# Designing a minibinder for a Streptomyces DUF3263 domain-containing protein

Our target, a DUF3263 domain-containing protein from Streptomyces: MTLPDPEAGSPPPPAGEPAAVPCEPSVLQTIGIRYVLAVAARNLAPSARDRVIREDLGISPTAYFQLLNALLDSVDSLKVDPVTVYRLRRIRDSRREAREGDTP

Our starting binder: MNKAKRLLAALAIAYLFFQAYAKKNGNAKDGKKALRKFLKFLDKFIKENEDSEDLKQVVDEFEKVFKDAEDIEEMQKIVEKELEKLLKLAEKAE

The predicted pose of the binder on its target:
Amino acid sequence: MTLPDPEAGSPPPPAGEPAAVPCEPSVLQTIGIRYVLAVAARNLAPSARDRVIREDLGISPTAYFQLLNALLDSVDSLKVDPVTVYRLRRIRDSRREAREGDTP
Amino acid sequence: MNKAKRLLAALAIAYLFFQAYAKKNGNAKDGKKALRKFLKFLDKFIKENEDSEDLKQVVDEFEKVFKDAEDIEEMQKIVEKELEKLLKLAEKAE
């Protein structure tokens, strides 16, 4: 059964709305991306962060960071929350540059 | 955080895990393995929040439909459809 979309009498806008219109990412993608990014955006201390990941998201911190890293490189995450993605990318890239520029 | 929000988070996160693993591995056999692993994780999370026959039935449906899928993109469509059923259950349980 195809639901009649109240706004889909025509194709979704190709430009991708900057605000909260989930035209391309599915509803589940959008919700999941926001949950994962929200934890990273809080900039918690490692022990508090790991507790929040286990208690609020129900996954291991290892699994969380694998997912976060994949999301930071995804176009879908940019459509959902570009400000947070750019900020988190800068933090990640800065850590890589510091590690790479340092000698053992 | 109420039960509906925890279930929604688990569903959304399980879907993201499937997409990430399927994209990384790039073949249907590894995609099926990744999906089974994530459905098992999801089932554990649901049991901790609510032991529901409706949720168990949807997980079983995932496995049946998944065995018929032949490529990653078809698996993603199937997972998305089934998870949207669970999303509606989560909203109703609110």
């Amino acid at each position: 059964m195809t639901l009649p979309d109240p706004e889909a009498g025509s194709p979704p806008p190709p430009a991708g709305e900057p605000a909260a219109v989930p035209c391309e990412p599915s509803v589940l993608q959008t919700i999941g991306i926001r949950y994962v990014l929200a934890v990273a955006a809080r900039n918690l201390a490692p022990s508090a962060r790991d507790r929040v990941i286990r208690e609020d998201l129900g996954i291991s911190p290892t699994a969380y960071f694998q997912l976060l890293n994949a999301l930071l490189d995804s176009v879908d995450s940019l459509k959902v929350d570009p400000v947070t993605v750019y900020r988190l990318r800068r933090i990640r890239d800065s850590r890589r540059e510091a590690r790479e520029g340092d000698t053992p | 955080m109420n039960k509906a929000k925890r279930l929604l988070a688990a569903l959304a996160i399980a879907y993201l895990f499937f997409q990430a693993y399927a994209k990384k591995n790039g073949n249907a056999k590894d995609g099926k393995k990744a999906l089974r692993k994530f459905l098992k994780f999801l089932d554990k999370f649901i049991k901790e929040n609510e032991d529901s026959e409706d949720l168990k039935q949807v997980v079983d449906e995932f496995e049946k439909v998944f065995k018929d899928a032949e490529d990653i993109e078809e698996m993603q469509k199937i997972v998305e459809k089934e998870l949207e059923k669970l999303l509606k259950l989560a909203e109703k349980a609110e």

Every structure and binding effect we discuss comes from computation rather than measurement.

## 1. A4P and L8I

We begin in the binder's first helix, where A4 makes no lasting target contact and L8 rests against the target's I31. The pair is predicted to be tolerated, and the starting design remains our baseline. I8 still meets I31, suggesting that either hydrophobic shape fits, although binder A12, L16 and F41 lose some contact.

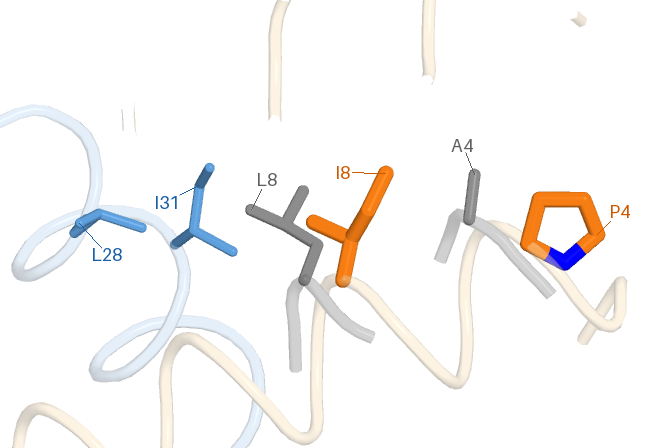
L8I and A4P near target L28 and I31, with old side chains gray, new ones orange and target residues blue. Dashes in these pictures mark polar contacts in a single prediction; some don't hold up in repeat predictions, and the text doesn't count them.

## 2. F17V and F41Y

Binder F17 covers the target's hydrophobic I59, A63 and L67, while F41, in the second helix, also reaches I59. We expect neither a stronger nor a weaker binder, so the baseline stays. V17 only grazes L67, but Y41 hydrogen-bonds to the backbone of target G58, perhaps offsetting the lost packing.

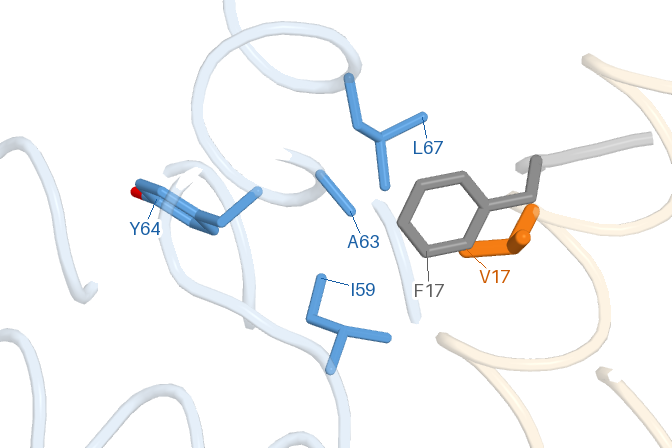
F17V beside target I59, A63, Y64 and L67.

## 3. L16N and E80D

Binder L16 nestles among target Q29, G32, I33, L67 and L71; E80, in the fourth helix, skims target S26. These substitutions are predicted to be tolerated, and the baseline holds. D80 has no persistent contact. N16 keeps Q29 and L67 and hydrogen-bonds to the Q29 backbone, which may compensate for the hydrophobic surface it gives up.

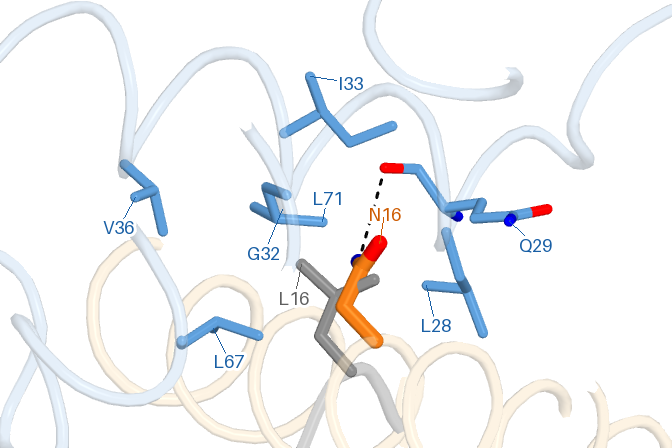
L16N amid target Q29, G32, I33, L67 and L71.

## 4. L8A and I13A

Now we shorten binder L8, which meets target I31, and I13, which meets target L57 and I59. The prediction is damaging, and we keep neither. No reliable bound arrangement emerges. Alanine probably cannot reach these hydrophobic partners, though we cannot say which loss matters more.

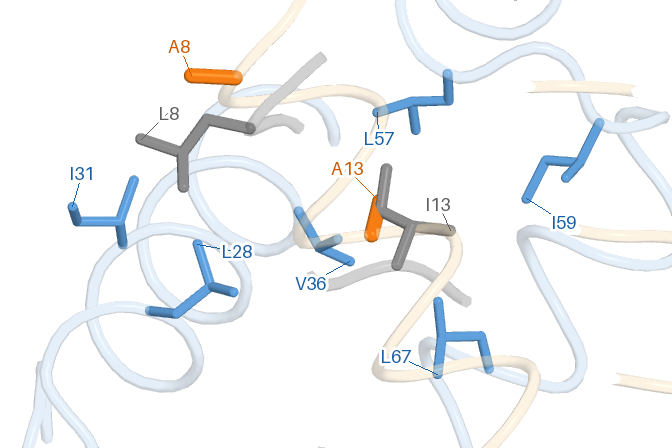
I13A and L8A with target I31, L57 and I59.

## 5. F17L and F41W

Back to the binder's phenylalanines: F17 on target I59, A63 and L67, and F41 on I59. This variant is predicted to be tolerated, without displacing the baseline. L17 retains only L67, while W41 lies against target G58 and hydrogen-bonds to its backbone. Apparently position 17 can do without a ring in this pairing.

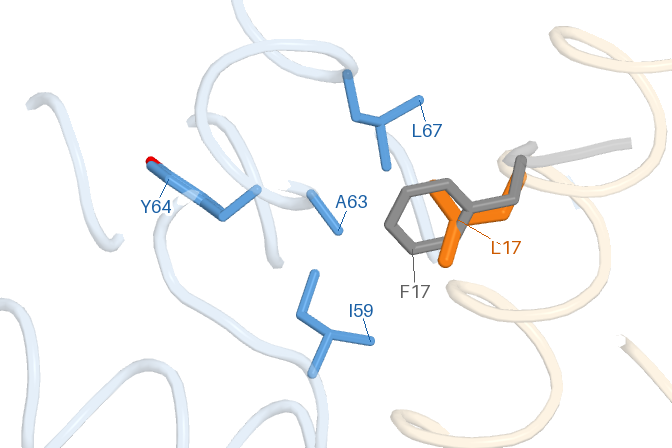
F17L facing target I59, A63, Y64 and L67.

## 6. K5R and A9S

Both binder positions face the target's Y35, with K5 brushing it and A9 sitting against it. Here we expect a weaker binder, so the baseline stands. The modelled placement is too uncertain to read contacts from. Serine's hydroxyl may suit the ring less than alanine's methyl, but arginine could also be responsible.

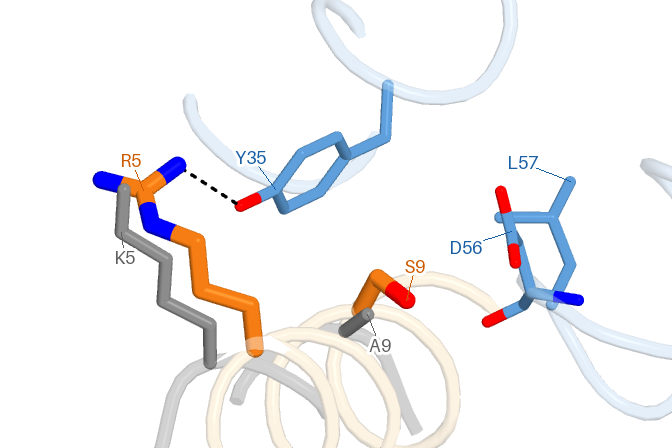
A9S and K5R near target Y35, D56 and L57.

## 7. R6H and L16A

Binder R6 hydrogen-bonds to the backbone of target E55, and L16 fills the site between target Q29 and L67. Replacing them is predicted to be damaging, and we set the variant aside. It yields no dependable complex. Histidine may fall short of E55, and alanine offers neither leucine's bulk nor the side-chain hydrogen bond we saw with asparagine.

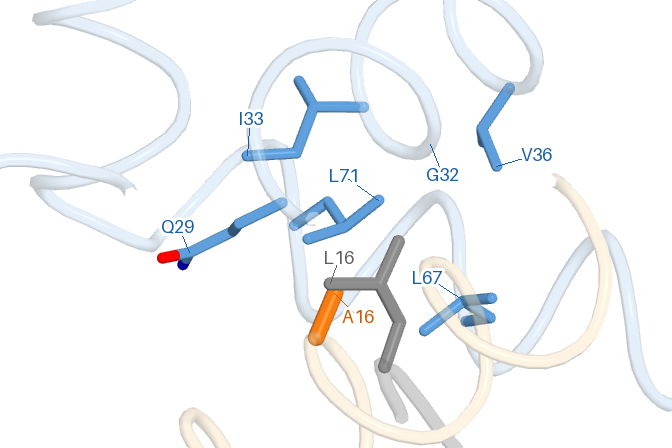
L16A among target Q29, G32, I33, L67 and L71.

## 8. L8V and F17E

What about trimming binder L8, on target I31, while putting a charge at F17, over target I59, A63 and L67? Both together are predicted to be tolerated, leaving the baseline unchanged. V8 and E17 keep only faint contact with those partners. That hints that tight packing at 17 is dispensable, though the contacts do not explain why a charge is accepted.

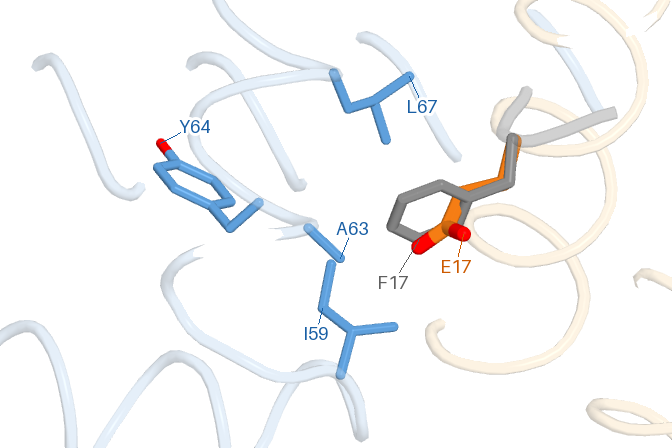
F17E next to target I59, A63, Y64 and L67.

## 9. A12Q and Y15H

Binder A12 lies against target L28 and I31, and Y15 against L28 and Q29. The result is expected to be a weaker binder, and we discard it. Its position on the target is unresolved. Glutamine may crowd the close approach between the helices, or histidine may cover L28 less well than tyrosine.

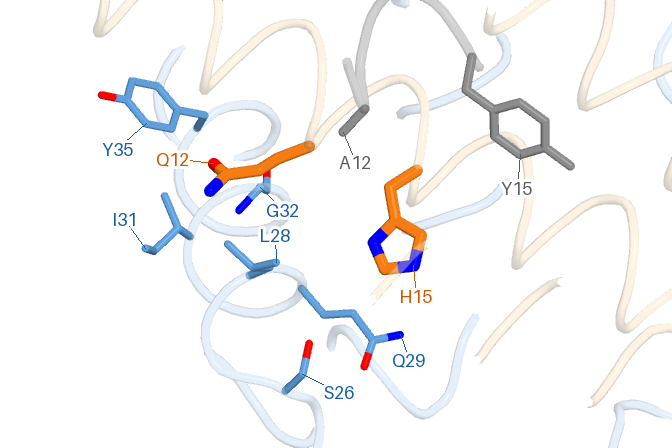
A12Q and Y15H with target L28, Q29, I31 and G32.

## 10. F17K and F41Q

Next, both binder rings touching target I59 become polar, including F17, which also covers A63 and L67. This is predicted to be damaging, so the baseline remains. We get no trustworthy binding mode. Since glutamate was accepted at 17, polarity there seems an insufficient explanation; lysine specifically, or losing both rings, may be the problem.

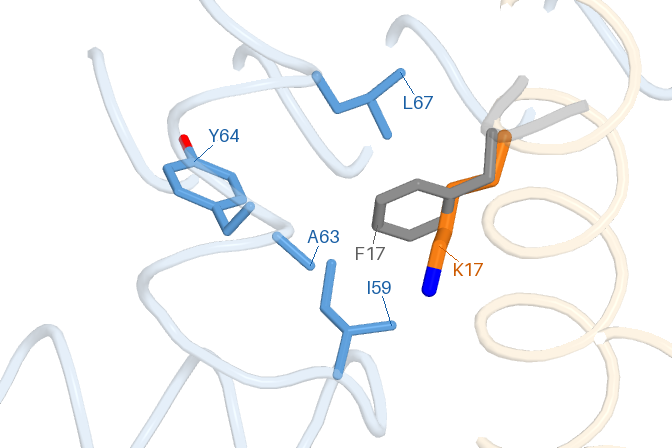
F17K opposite target I59, A63, Y64 and L67.

## 11. L8I and V58A

We revisit binder L8, on target I31, together with binder V58, a third-helix residue with no regular target contact. The combination is predicted to be advantageous and becomes our baseline. I8 keeps I31, and binder L87 now reaches it too, while F41 leaves target I59. L8I brought no gain alongside A4P, so V58A may contribute indirectly, but neither is tested alone.

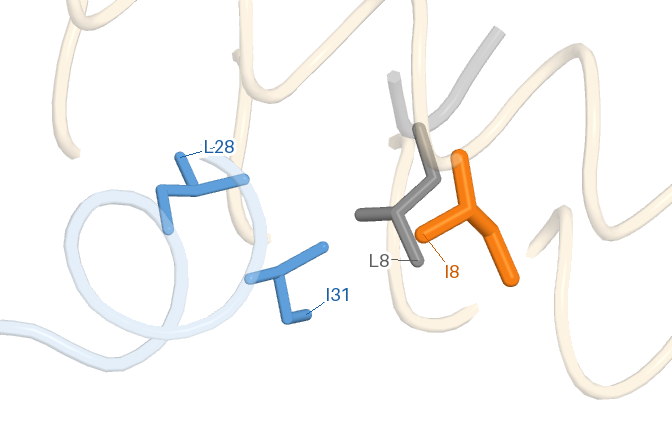
L8I beside target L28 and I31.

## 12. L16I and F17N

In this baseline, binder L16 touches target Q29, G32, I33 and L67, and F17 touches I59, A63 and L67. We expect a weaker binder from these substitutions and carry neither forward. I16 loses I33, N17 merely brushes I59, and binder L87 slips off I31. Each position has accepted a polar residue, so loosening both neighbors at once may be what hurts.

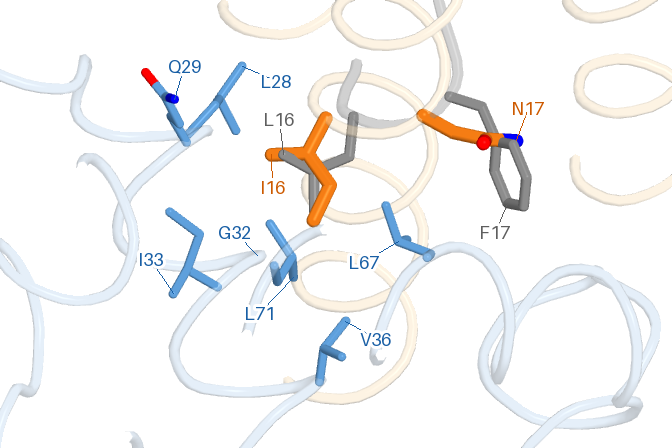
L16I and F17N near target Q29, G32, I33 and L67.

## 13. A12G and E84T

Binder A12 now rests on target I31, and E84, in the fourth helix, on target L28. Shrinking them is predicted to be advantageous, and we adopt both. G12 lightly touches L28, I31 and G32, while T84 just reaches L28. Smaller residues may let the helices settle together, but the contacts alone do not explain the gain.

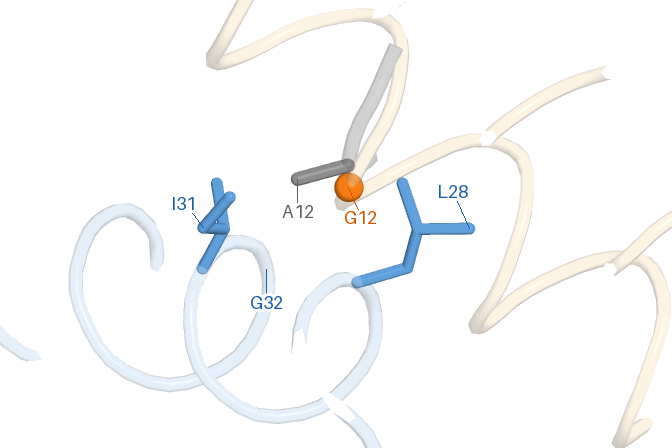
A12G against target L28, I31 and G32.

## 14. A9F and L83Y

Here aromatic rings replace binder A9, on target Y35, and L83, on target L28. The variant is expected to be a much weaker binder, and the baseline stays. No convincing complex forms in the prediction. Crowding at either site is plausible, particularly where a large ring replaces a closely packed methyl.

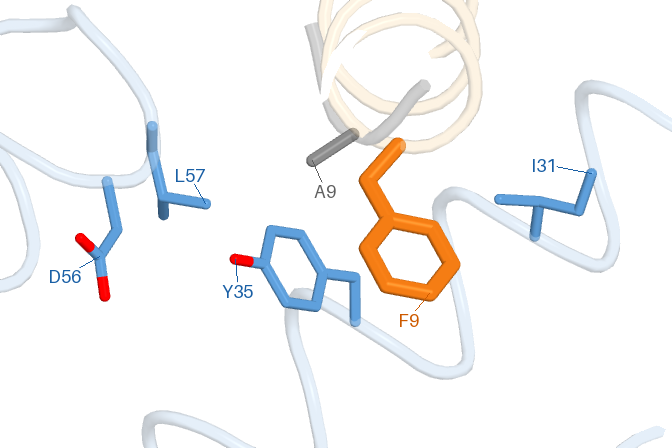
A9F with target I31, Y35, D56 and L57.

## 15. F41Y and K56V

Binder F41 currently lies against target G58, while binder K56, in the third helix, has no stable target contact. This pair is predicted to be strongly advantageous and becomes the baseline. V56 stays off the target, but Y41 contacts G58 and I59 and hydrogen-bonds to the backbone of target L57. That anchor is a likely contributor. Still, F41Y bonded to G58 without a net gain alongside F17V, so context or K56V may matter.

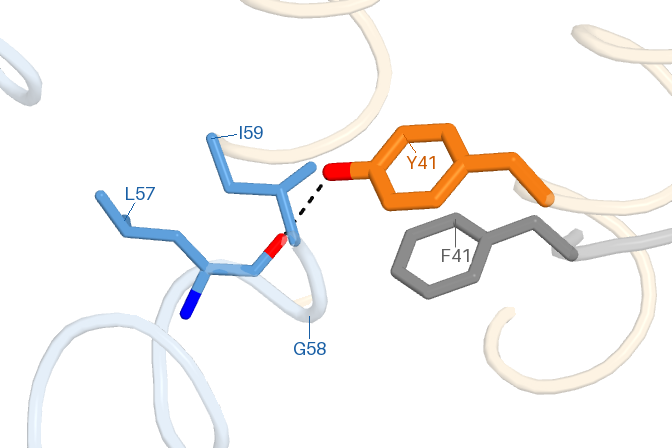
F41Y at target L57, G58 and I59.

## 16. L11T and I13V

Binder L11 skims target L28, and I13 fits against target V36 and L57. The predicted effect is severely damaging, so we keep the baseline. T11 still skims L28, but V13 trades V36 for I59, and Y41 loses its bond to L57. The shorter valine may shift the binder, or threonine may unsettle its helix. Binder R6 gains a salt bridge to target D56, and Q19 a hydrogen bond to target Q29, evidently without compensating.

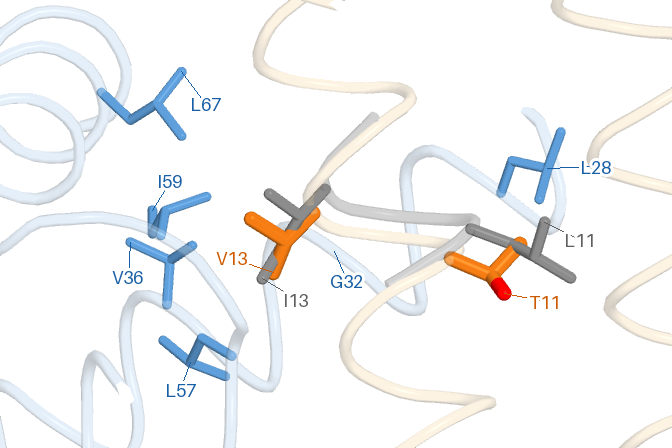
I13V and L11T near target L28, V36, L57 and I59.

## The overall best design

Variant 15, carrying L8I, A12G, F41Y, K56V, V58A and E84T, is expected to be a much stronger binder than the start: MNKAKRLIAALGIAYLFFQAYAKKNGNAKDGKKALRKFLKYLDKFIKENEDSEDLVQAVDEFEKVFKDAEDIEEMQKIVEKELTKLLKLAEKAE

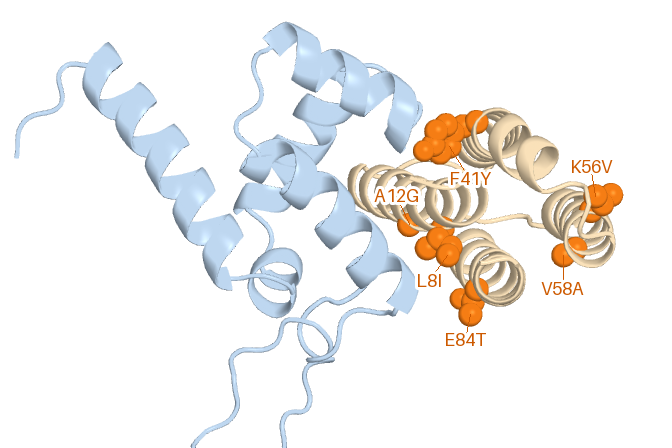
The final complex, with the target pale blue, the binder pale orange and side chains that differ from the start as orange spheres.

## What this target wants

Remember that our substitutions came in pairs, so individual preferences are inferences. The predictions favor a largely hydrophobic first helix on the binder: isoleucine at 8 against target I31, isoleucine at 13 against V36 and L57, tyrosine at 15 over L28 and Q29, and leucine at 16 between Q29 and L67. They favor small residues between these, with alanine at 9 facing target Y35 and glycine at 12. Phenylalanine serves at 17, though that position is more forgiving.

Around this helix, the predictions favor binder leucines at 83 and 87 covering target L28, and a tyrosine at 41 that lies against the target's G58 and I59 while hydrogen-bonding to the L57 backbone.

They argue against enlarging binder positions 9 or 12, shortening 13, loosening 16 and 17 together, or replacing both rings at 17 and 41 with polar side chains. Extra polar contacts are no guarantee of stronger predicted binding if the close fit is lost.